The surface covered by this binder is a stretch of neighbouring helices on a tetratricopeptide repeat protein from Cytophagales. Aromatic and other nonpolar side chains occupy much of it, with charged ones around the edges. The binder, an 80-residue miniprotein, meets it with two helices and the loop between them. All structures and binding outcomes described here come from computation, and none from measurement.

Target sequence: MNTERIKLLEKFIAEDPDDAFSRYALALELSNDDPNKAVTILLALIKDNPQYVPTYYQVGLLLLDQNRLEEAKIILEQGIKTARLQNEHKAATELKQLFEELD

Starting binder: EEEEEEDEDDDEVAKIKKMLKEKLKVVELFMEEVGFGGRFRIRRRRTRNSGSSNGAQASFFLDILRAWRRALKAQLRALS

The predicted pose of the binder on its target:
Amino acid sequence: MNTERIKLLEKFIAEDPDDAFSRYALALELSNDDPNKAVTILLALIKDNPQYVPTYYQVGLLLLDQNRLEEAKIILEQGIKTARLQNEHKAATELKQLFEELD
Amino acid sequence: EEEEEEDEDDDEVAKIKKMLKEKLKVVELFMEEVGFGGRFRIRRRRTRNSGSSNGAQASFFLDILRAWRRALKAQLRALS
């Protein structure tokens, strides 16, 4: 966990709350040491910016790592639909592959 | 070029530029971590025998980071 980078990302978010990348990057930074907080951040990001496709992938990975498979399926299905609607076909393929591993 | 500048109307622009430069640096550091480490646990990467940076998921994150780097650089150029 890089404490200095976390503080910097929190500063970015305070100065620009609509910055999806900064919120996403903060969750990435916390994913190993505080995965529940990372999931919380990413779920809020989905609500605030549902078209930011990377969020769905990262939440799906974290939920899968915690064996929260039903929640992961729901998030990944949302991500696949979102990526397809935005013509982000590479992202949709990656999300679908991860979704298929939940079977 | 850092100067105690004349035009206070541009103070907001200078602040935004500084923030964008800091974000760009963070993005580049993440790119190094993703490209070189198994920082992100990825179940589908079991096929990568080595356990290192190769894999579809590392490529996915690098593509995202590259897109943000391009966007940040474009925003900086637009602000001159």

Changes are always in the binder. Each variant is compared with the working design, initially the starting binder, and its changes carry forward only if predicted binding improves.

## Variant 1

What follows from E to Y at position 22, Q to M at 57 and D to L at 63? In helix 1, E22 pairs with target K11 and rests on F12. In helix 2, Q57 lies against target Y57, and D63 pairs with target K90.

The variant is a poorer predicted binder. It cannot be placed reliably on the target, so its contacts offer no explanation.

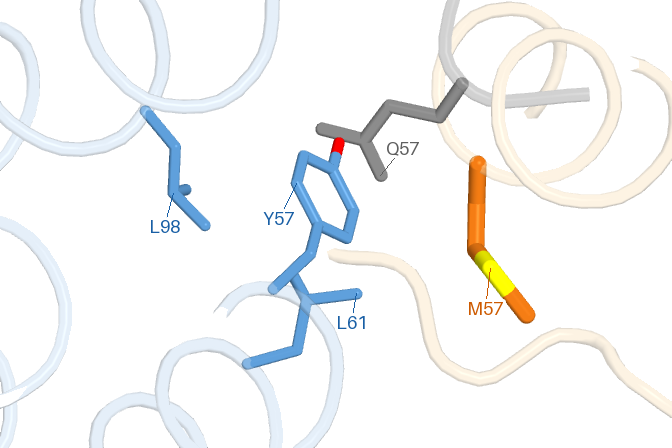
Q to M at position 57, with the old side chain gray, the new one orange, and target Y57, L61 and L98 blue. These views use one predicted model apiece and draw its polar contacts as dashes; only those that persist from model to model count as bonds in the text.

## Variant 2

In the loop, R43 has no lasting contact, while R44 touches target L98 and forms a salt bridge with E101. What about R to Q at position 43 and R to M at 44?

Predicted binding is about the same. Q43 grazes target N32 and M44 finds no partner, suggesting that the salt bridge contributes little.

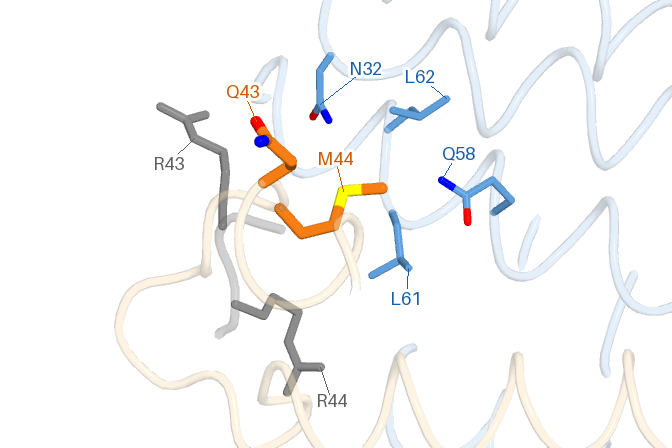
R to Q at position 43 and R to M at 44 near target N32, Q58 and L61, with the old binder overlaid on the new pose.

## Variant 3

How does E to Y at position 22 fare alongside F to I at 60? E22 contacts target K11 and F12, while the F60 ring in helix 2 sits against target Y57, A91 and E94.

Computed binding goes down sharply, and no reliable pose emerges. Tyrosine may fit badly, isoleucine may fail to replace the ring, or both.

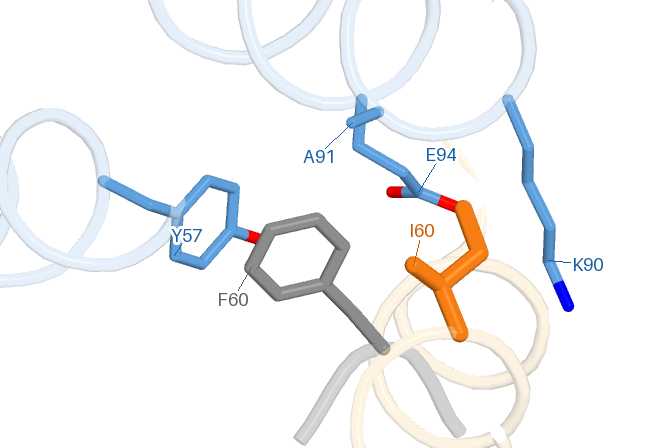
F to I at position 60 near target Y57, A91 and E94, with the variant overlaid on the earlier pose.

## Variant 4

Neither L29 in helix 1 nor R43 in the loop touches the target consistently. What comes of L to E at position 29 and R to G at 43?

Predicted binding is stronger, and this becomes the working design. Binder E29 forms a salt bridge with target R5, and the G43 backbone hydrogen-bonds to target N32. Either the charge pairing or glycine's backbone freedom could account for the gain.

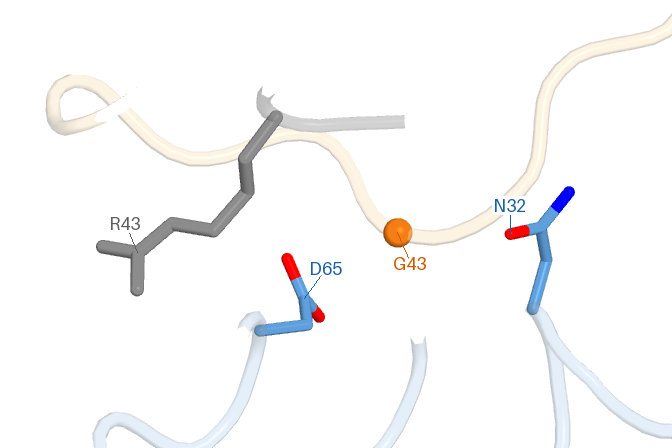
R to G at position 43 near target N32 and D65, with the old binder overlaid on the new pose.

## Variant 5

Binder E29 now pairs with target R5. What does E to Y at position 29 do?

By the model, the variant is less likely to bind. Tyrosine only brushes target R5, and binder E33 also loses its salt bridge to that arginine. This lone change suggests that negative charge suits the spot better than a neutral ring.

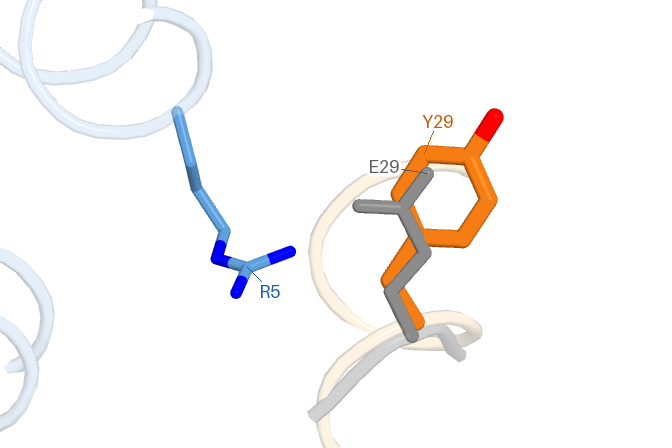
E to Y at position 29 beside target R5.

## Variant 6

What happens with E to V at position 29, I to V at 42 and F to I at 60? Binder E29 pairs with target R5, loop residue I42 touches target L28, S31 and L62, and F60 meets target P54, Y57 and E94.

Predicted binding is weaker. Both valines scarcely reach the target, and the loop's backbone bonds to target N32 disappear. I60 still meets target Y57, A91 and E94. The lost salt bridge plausibly contributes, though no change is isolated.

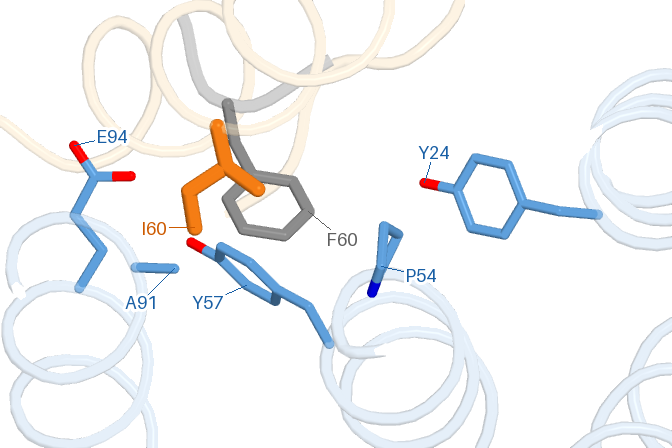
F to I at position 60 among target P54, Y57, A91 and E94.

## Variant 7

Early in helix 2, S53 lightly touches target E101, and A56 skims target Y57. How does the binder respond to S to Q at position 53 and A to T at 56?

Computed binding holds roughly steady. Q53 has no regular partner and T56 only grazes target Y57 and Q97, so the added atoms seem to bury little surface.

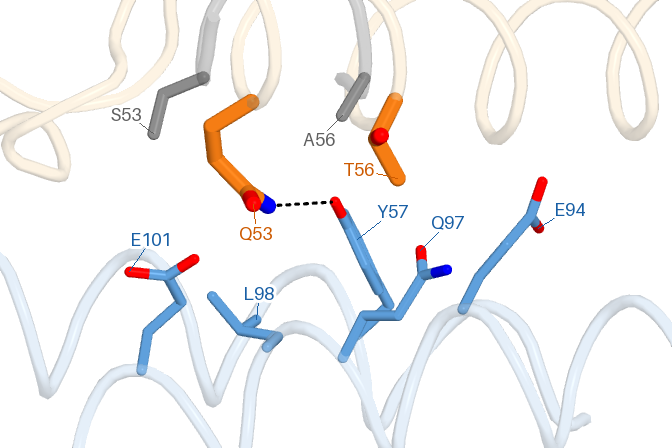
S to Q at position 53 and A to T at 56 near target Y57, Q97 and E101.

## Variant 8

What is the effect of R to M at position 48, where the loop arginine just reaches target E101?

The variant is about as likely to bind, by the model. Methionine makes no lasting contact, and the arginine's glancing one was probably worth little.

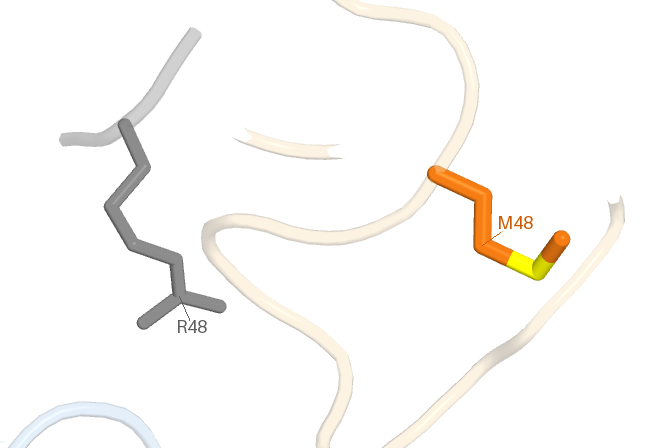
R to M at position 48, with the old binder overlaid on the new pose and no target residue close enough to draw.

## Variant 9

I64 in helix 2 presses against target Y24 and P54. Where does I to A at position 64 lead?

The result is a far better predicted binder and the new working design. A64 nestles against target F21 and Y24. Elsewhere, binder M19, F30 and A56 gain contact with target E15, F21 and Y57, respectively. Branched isoleucine may have propped the surfaces apart, whereas a single methyl group could let both helices settle.

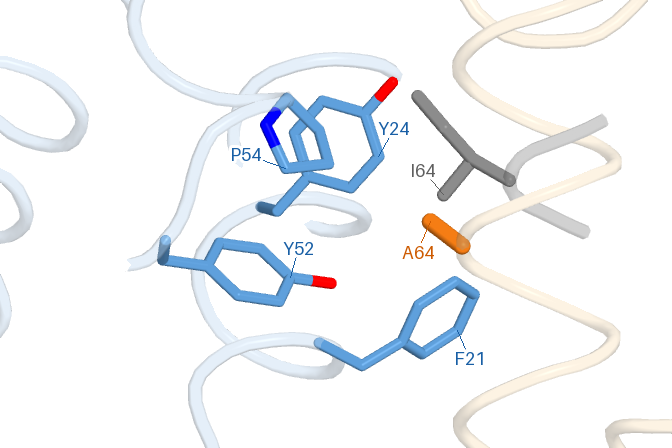
I to A at position 64 among target F21, Y24, Y52 and P54.

## Variant 10

Do R to A at position 48 and A to S at 71 make a difference? R48 skims target L64, L69 and E101, while A71 in helix 2 has no regular contact.

Predicted binding hardly moves. Neither new residue engages the target, so both positions appear peripheral.

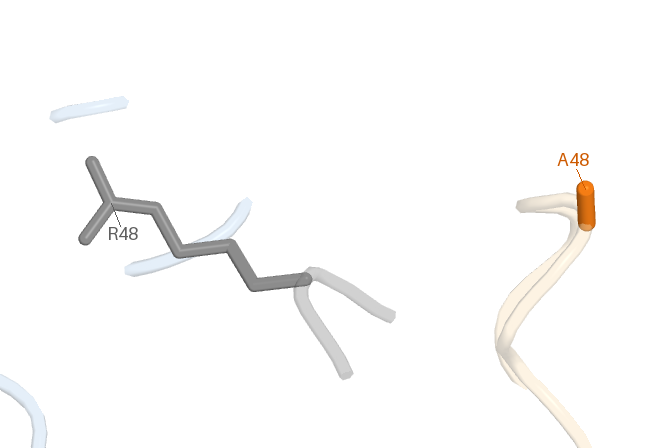
R to A at position 48, with the old binder overlaid on the new pose and no target residue in drawing range.

## Variant 11

What results from R to K at position 44, R to N at 45 and Q to H at 57? R44 grazes target N32, and R45 touches target L61 and pairs with D65. Q57 lies on target Y57 and L61 and hydrogen-bonds to Q58.

Computed binding stays about level. K44 still grazes target N32, and N45 touches target D65 without a salt bridge. H57 keeps the bond to target Q58, which may be why histidine can stand in for glutamine.

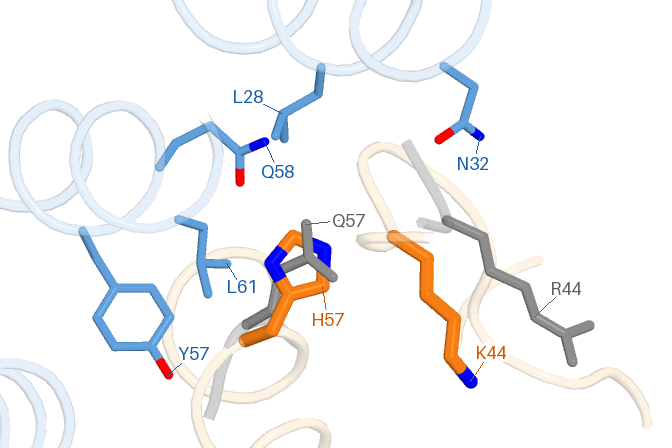
Q to H at position 57 and R to K at 44 near target N32, Y57, Q58 and L61.

## Variant 12

Binder E22 pairs with target K11, both E22 and V26 touch target F12, and S59 hydrogen-bonds to target K90. What about E to D at position 22, V to I at 26 and S to K at 59?

This is a comparable predicted binder. D22 loses the salt bridge but stays on target F12, I26 covers target L8 and F12, and K59 pairs with target E94. With the nonpolar packing preserved, the polar partners seem exchangeable.

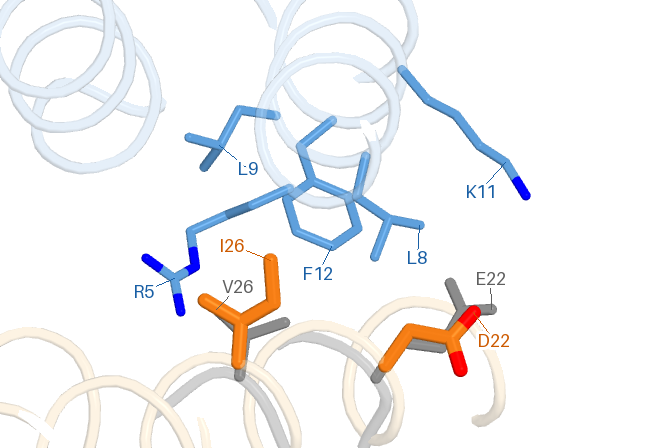
E to D at position 22 and V to I at 26 near target L8, K11 and F12.

## Variant 13

How do F to W at position 60 and L to F at 65 play out? F60 sits among target P54, Y57, A91, E94 and L95, and L65 rests on target F21.

Predicted binding is much weaker. Both new rings touch the target, but the binder shifts, losing the hydrogen bond from Q57 to target Q58 and the contact of F30 with target F21. Extra bulk at either position may unseat the helices.

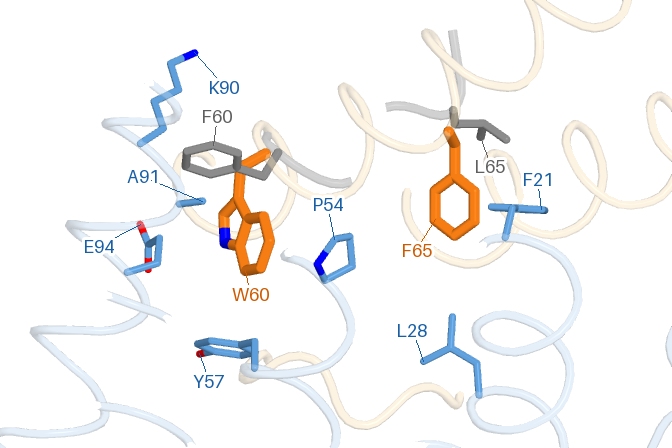
F to W at position 60 and L to F at 65 near target F21, P54 and Y57, with the old binder overlaid on the new pose.

## Variant 14

What comes of E to A at position 22, I to P at 42 and D to R at 63? E22 contacts target K11 and F12, I42 lies on target L28 and E29, and D63 just reaches target K90.

Computed binding goes up, and all three changes enter the working design. A22 stays on target F12, while P42 has no lasting contact. R63 lies against target K90 despite their like charges and forms a salt bridge with target E94, which also gains a hydrogen bond from binder S59. These bonds may explain the gain, although a loop stiffened by proline or the helix-favoring alanine could contribute.

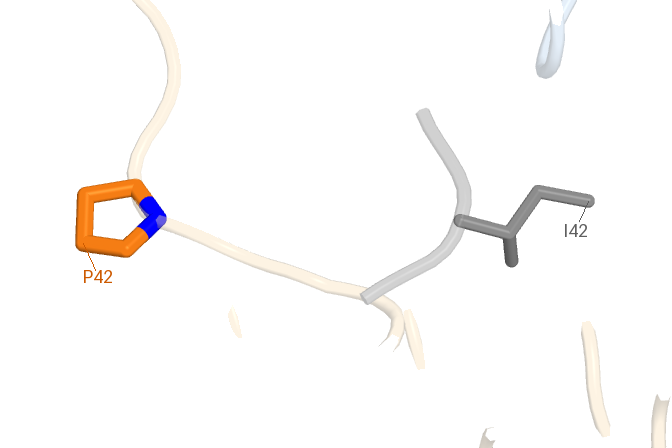
I to P at position 42, with the old binder overlaid on the new pose and no target residue near enough to show.

## Variant 15

K23 in helix 1 lies on target F12 and pairs with D16 and D19, while binder R44 now lacks a partner. What happens with K to I at position 23 and R to Y at 44?

The model makes this variant less likely to bind. I23 touches target L8 and F12 but cannot form salt bridges, and binder A22 and V26 slip off F12. Y44 makes no regular contact, so losing the lysine is the likelier cause.

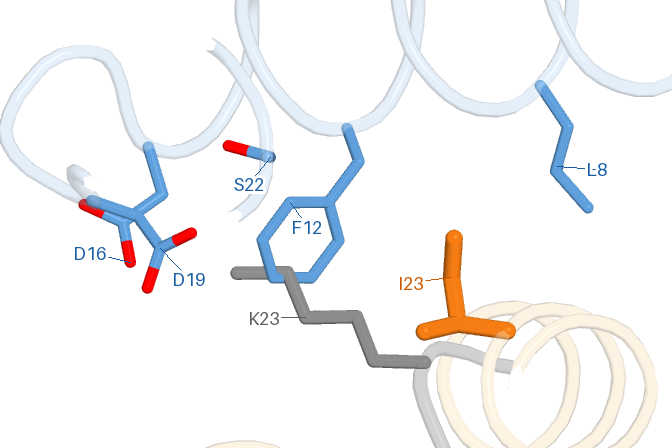
K to I at position 23 near target L8, F12, D16 and D19.

## Variant 16

How does F to L at position 30 fare with S to Q at 53 and A to T at 56? F30 in helix 1 spans target R5, F21 and A25. S53 grazes target Y57 and E101, and A56 meets target Y57 and E94.

It is a poorer predicted binder. L30 no longer reaches target A25, Q53 hydrogen-bonds to target E101, and T56 keeps alanine's partners, while binder S59 loses its bond to target E94. The changes at 53 and 56 were neutral in an earlier design, so suspicion falls on the missing ring.

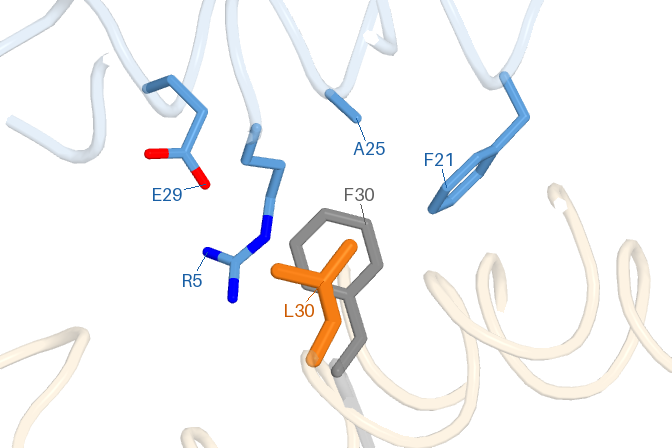
F to L at position 30 among target R5, F21 and A25.

## Variant 17

What if F to L at position 30 comes with Q to R at 57? F30 covers target R5, F21 and A25, while Q57 bonds to target Q58 and touches L61.

Computed binding goes down steeply. L30 makes only glancing contacts. R57 lies along target Y57 and L61 and pairs with E101, but the bond to Q58 is gone, and binder A56 loses its packing. The changes may loosen both helices at once.

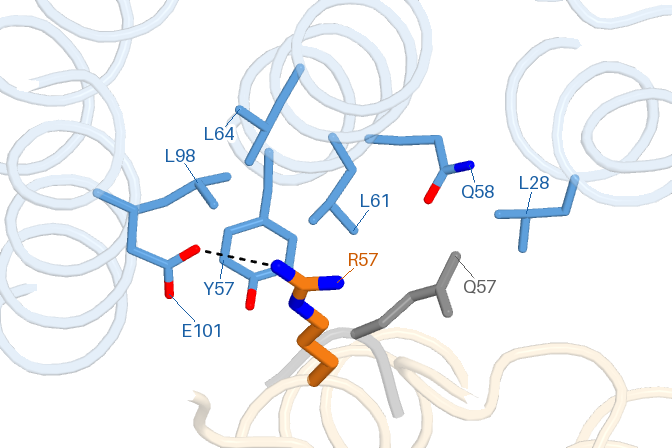
Q to R at position 57 near target Y57, Q58, L61 and E101.

## Variant 18

In the loop, R41 brushes target N32, while R44 and R48 have no regular partners. What follows from R to P at position 41, R to K at 44 and R to A at 48?

Predicted binding is essentially unchanged. P41 rests on target L28, K44 skims target N32 and A48 stays free. These arginines appear dispensable.

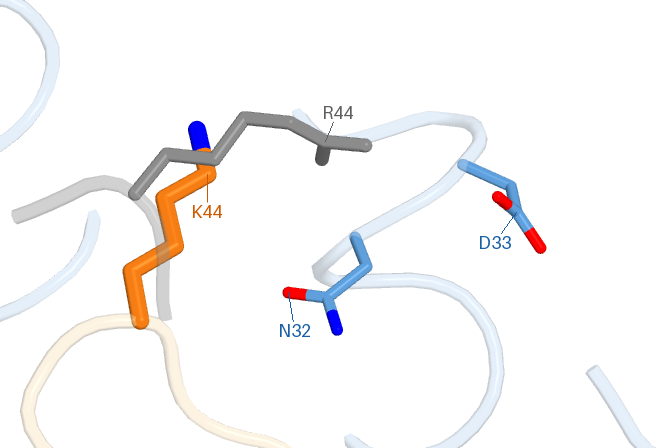
R to K at position 44 near target N32 and D33.

## Variant 19

What do S to Q at position 53 and L to A at 65 bring? S53 lightly touches target Y57 and E101, and L65 lies on target F21.

The variant is about equally likely to bind, by the model. Q53 hydrogen-bonds to target Y57 and E101 and touches L61 and L98, and A65 still meets target F21. These gains may be offset in helix 1, which loses its salt bridges from K23 to target D16 and from E29 to target R5.

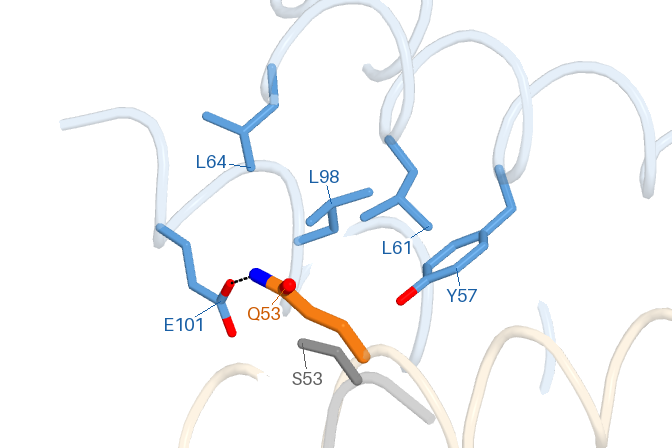
S to Q at position 53 near target Y57, L61, L98 and E101.

## The resulting design

The best design is variant 14, a far better predicted binder than the start. It carries E to A at position 22, L to E at 29, I to P at 42, R to G at 43, D to R at 63 and I to A at 64.

Final binder: EEEEEEDEDDDEVAKIKKMLKAKLKVVEEFMEEVGFGGRFRPGRRRTRNSGSSNGAQASFFLRALRAWRRALKAQLRALS

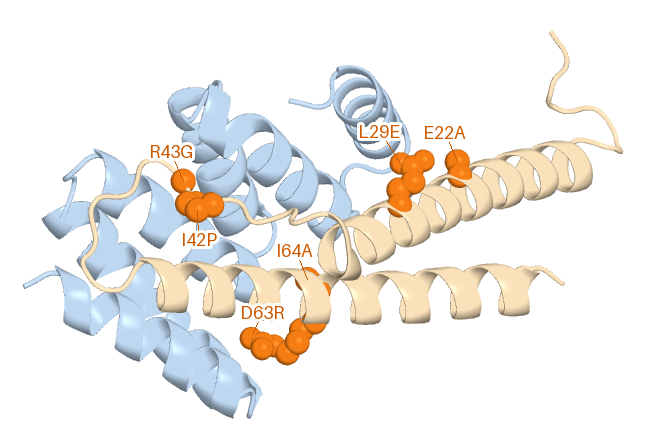
The final complex, with the target pale blue, the binder pale orange and side chains that differ from the start as orange spheres.

## What this target wants

On helix 1, the predictions favor nonpolar packing flanked by complementary charges. Binder V26 covers target L8 and F12, and phenylalanine at 30 reaches target F21 and A25. Lysine at 23 faces target D16 and D19, and glutamate at 29 faces target R5.

On helix 2, the clearest predicted preference is for small alanine at 64, against target F21 and Y24. Combined changes also point to phenylalanine at 60 beside target P54 and Y57, glutamine or histidine at 57 to bond with target Q58, and possibly arginine at 63 for target E94. Binder F61 and W68 add aromatic packing on target F21, though neither is varied.

The loop arginines tolerate many replacements. The predictions argue against isoleucine at 64 and tyrosine at 29 and, less certainly because they come with other changes, against tyrosine at 22, isoleucine at 23, leucine at 30, arginine at 57, and isoleucine or tryptophan at 60.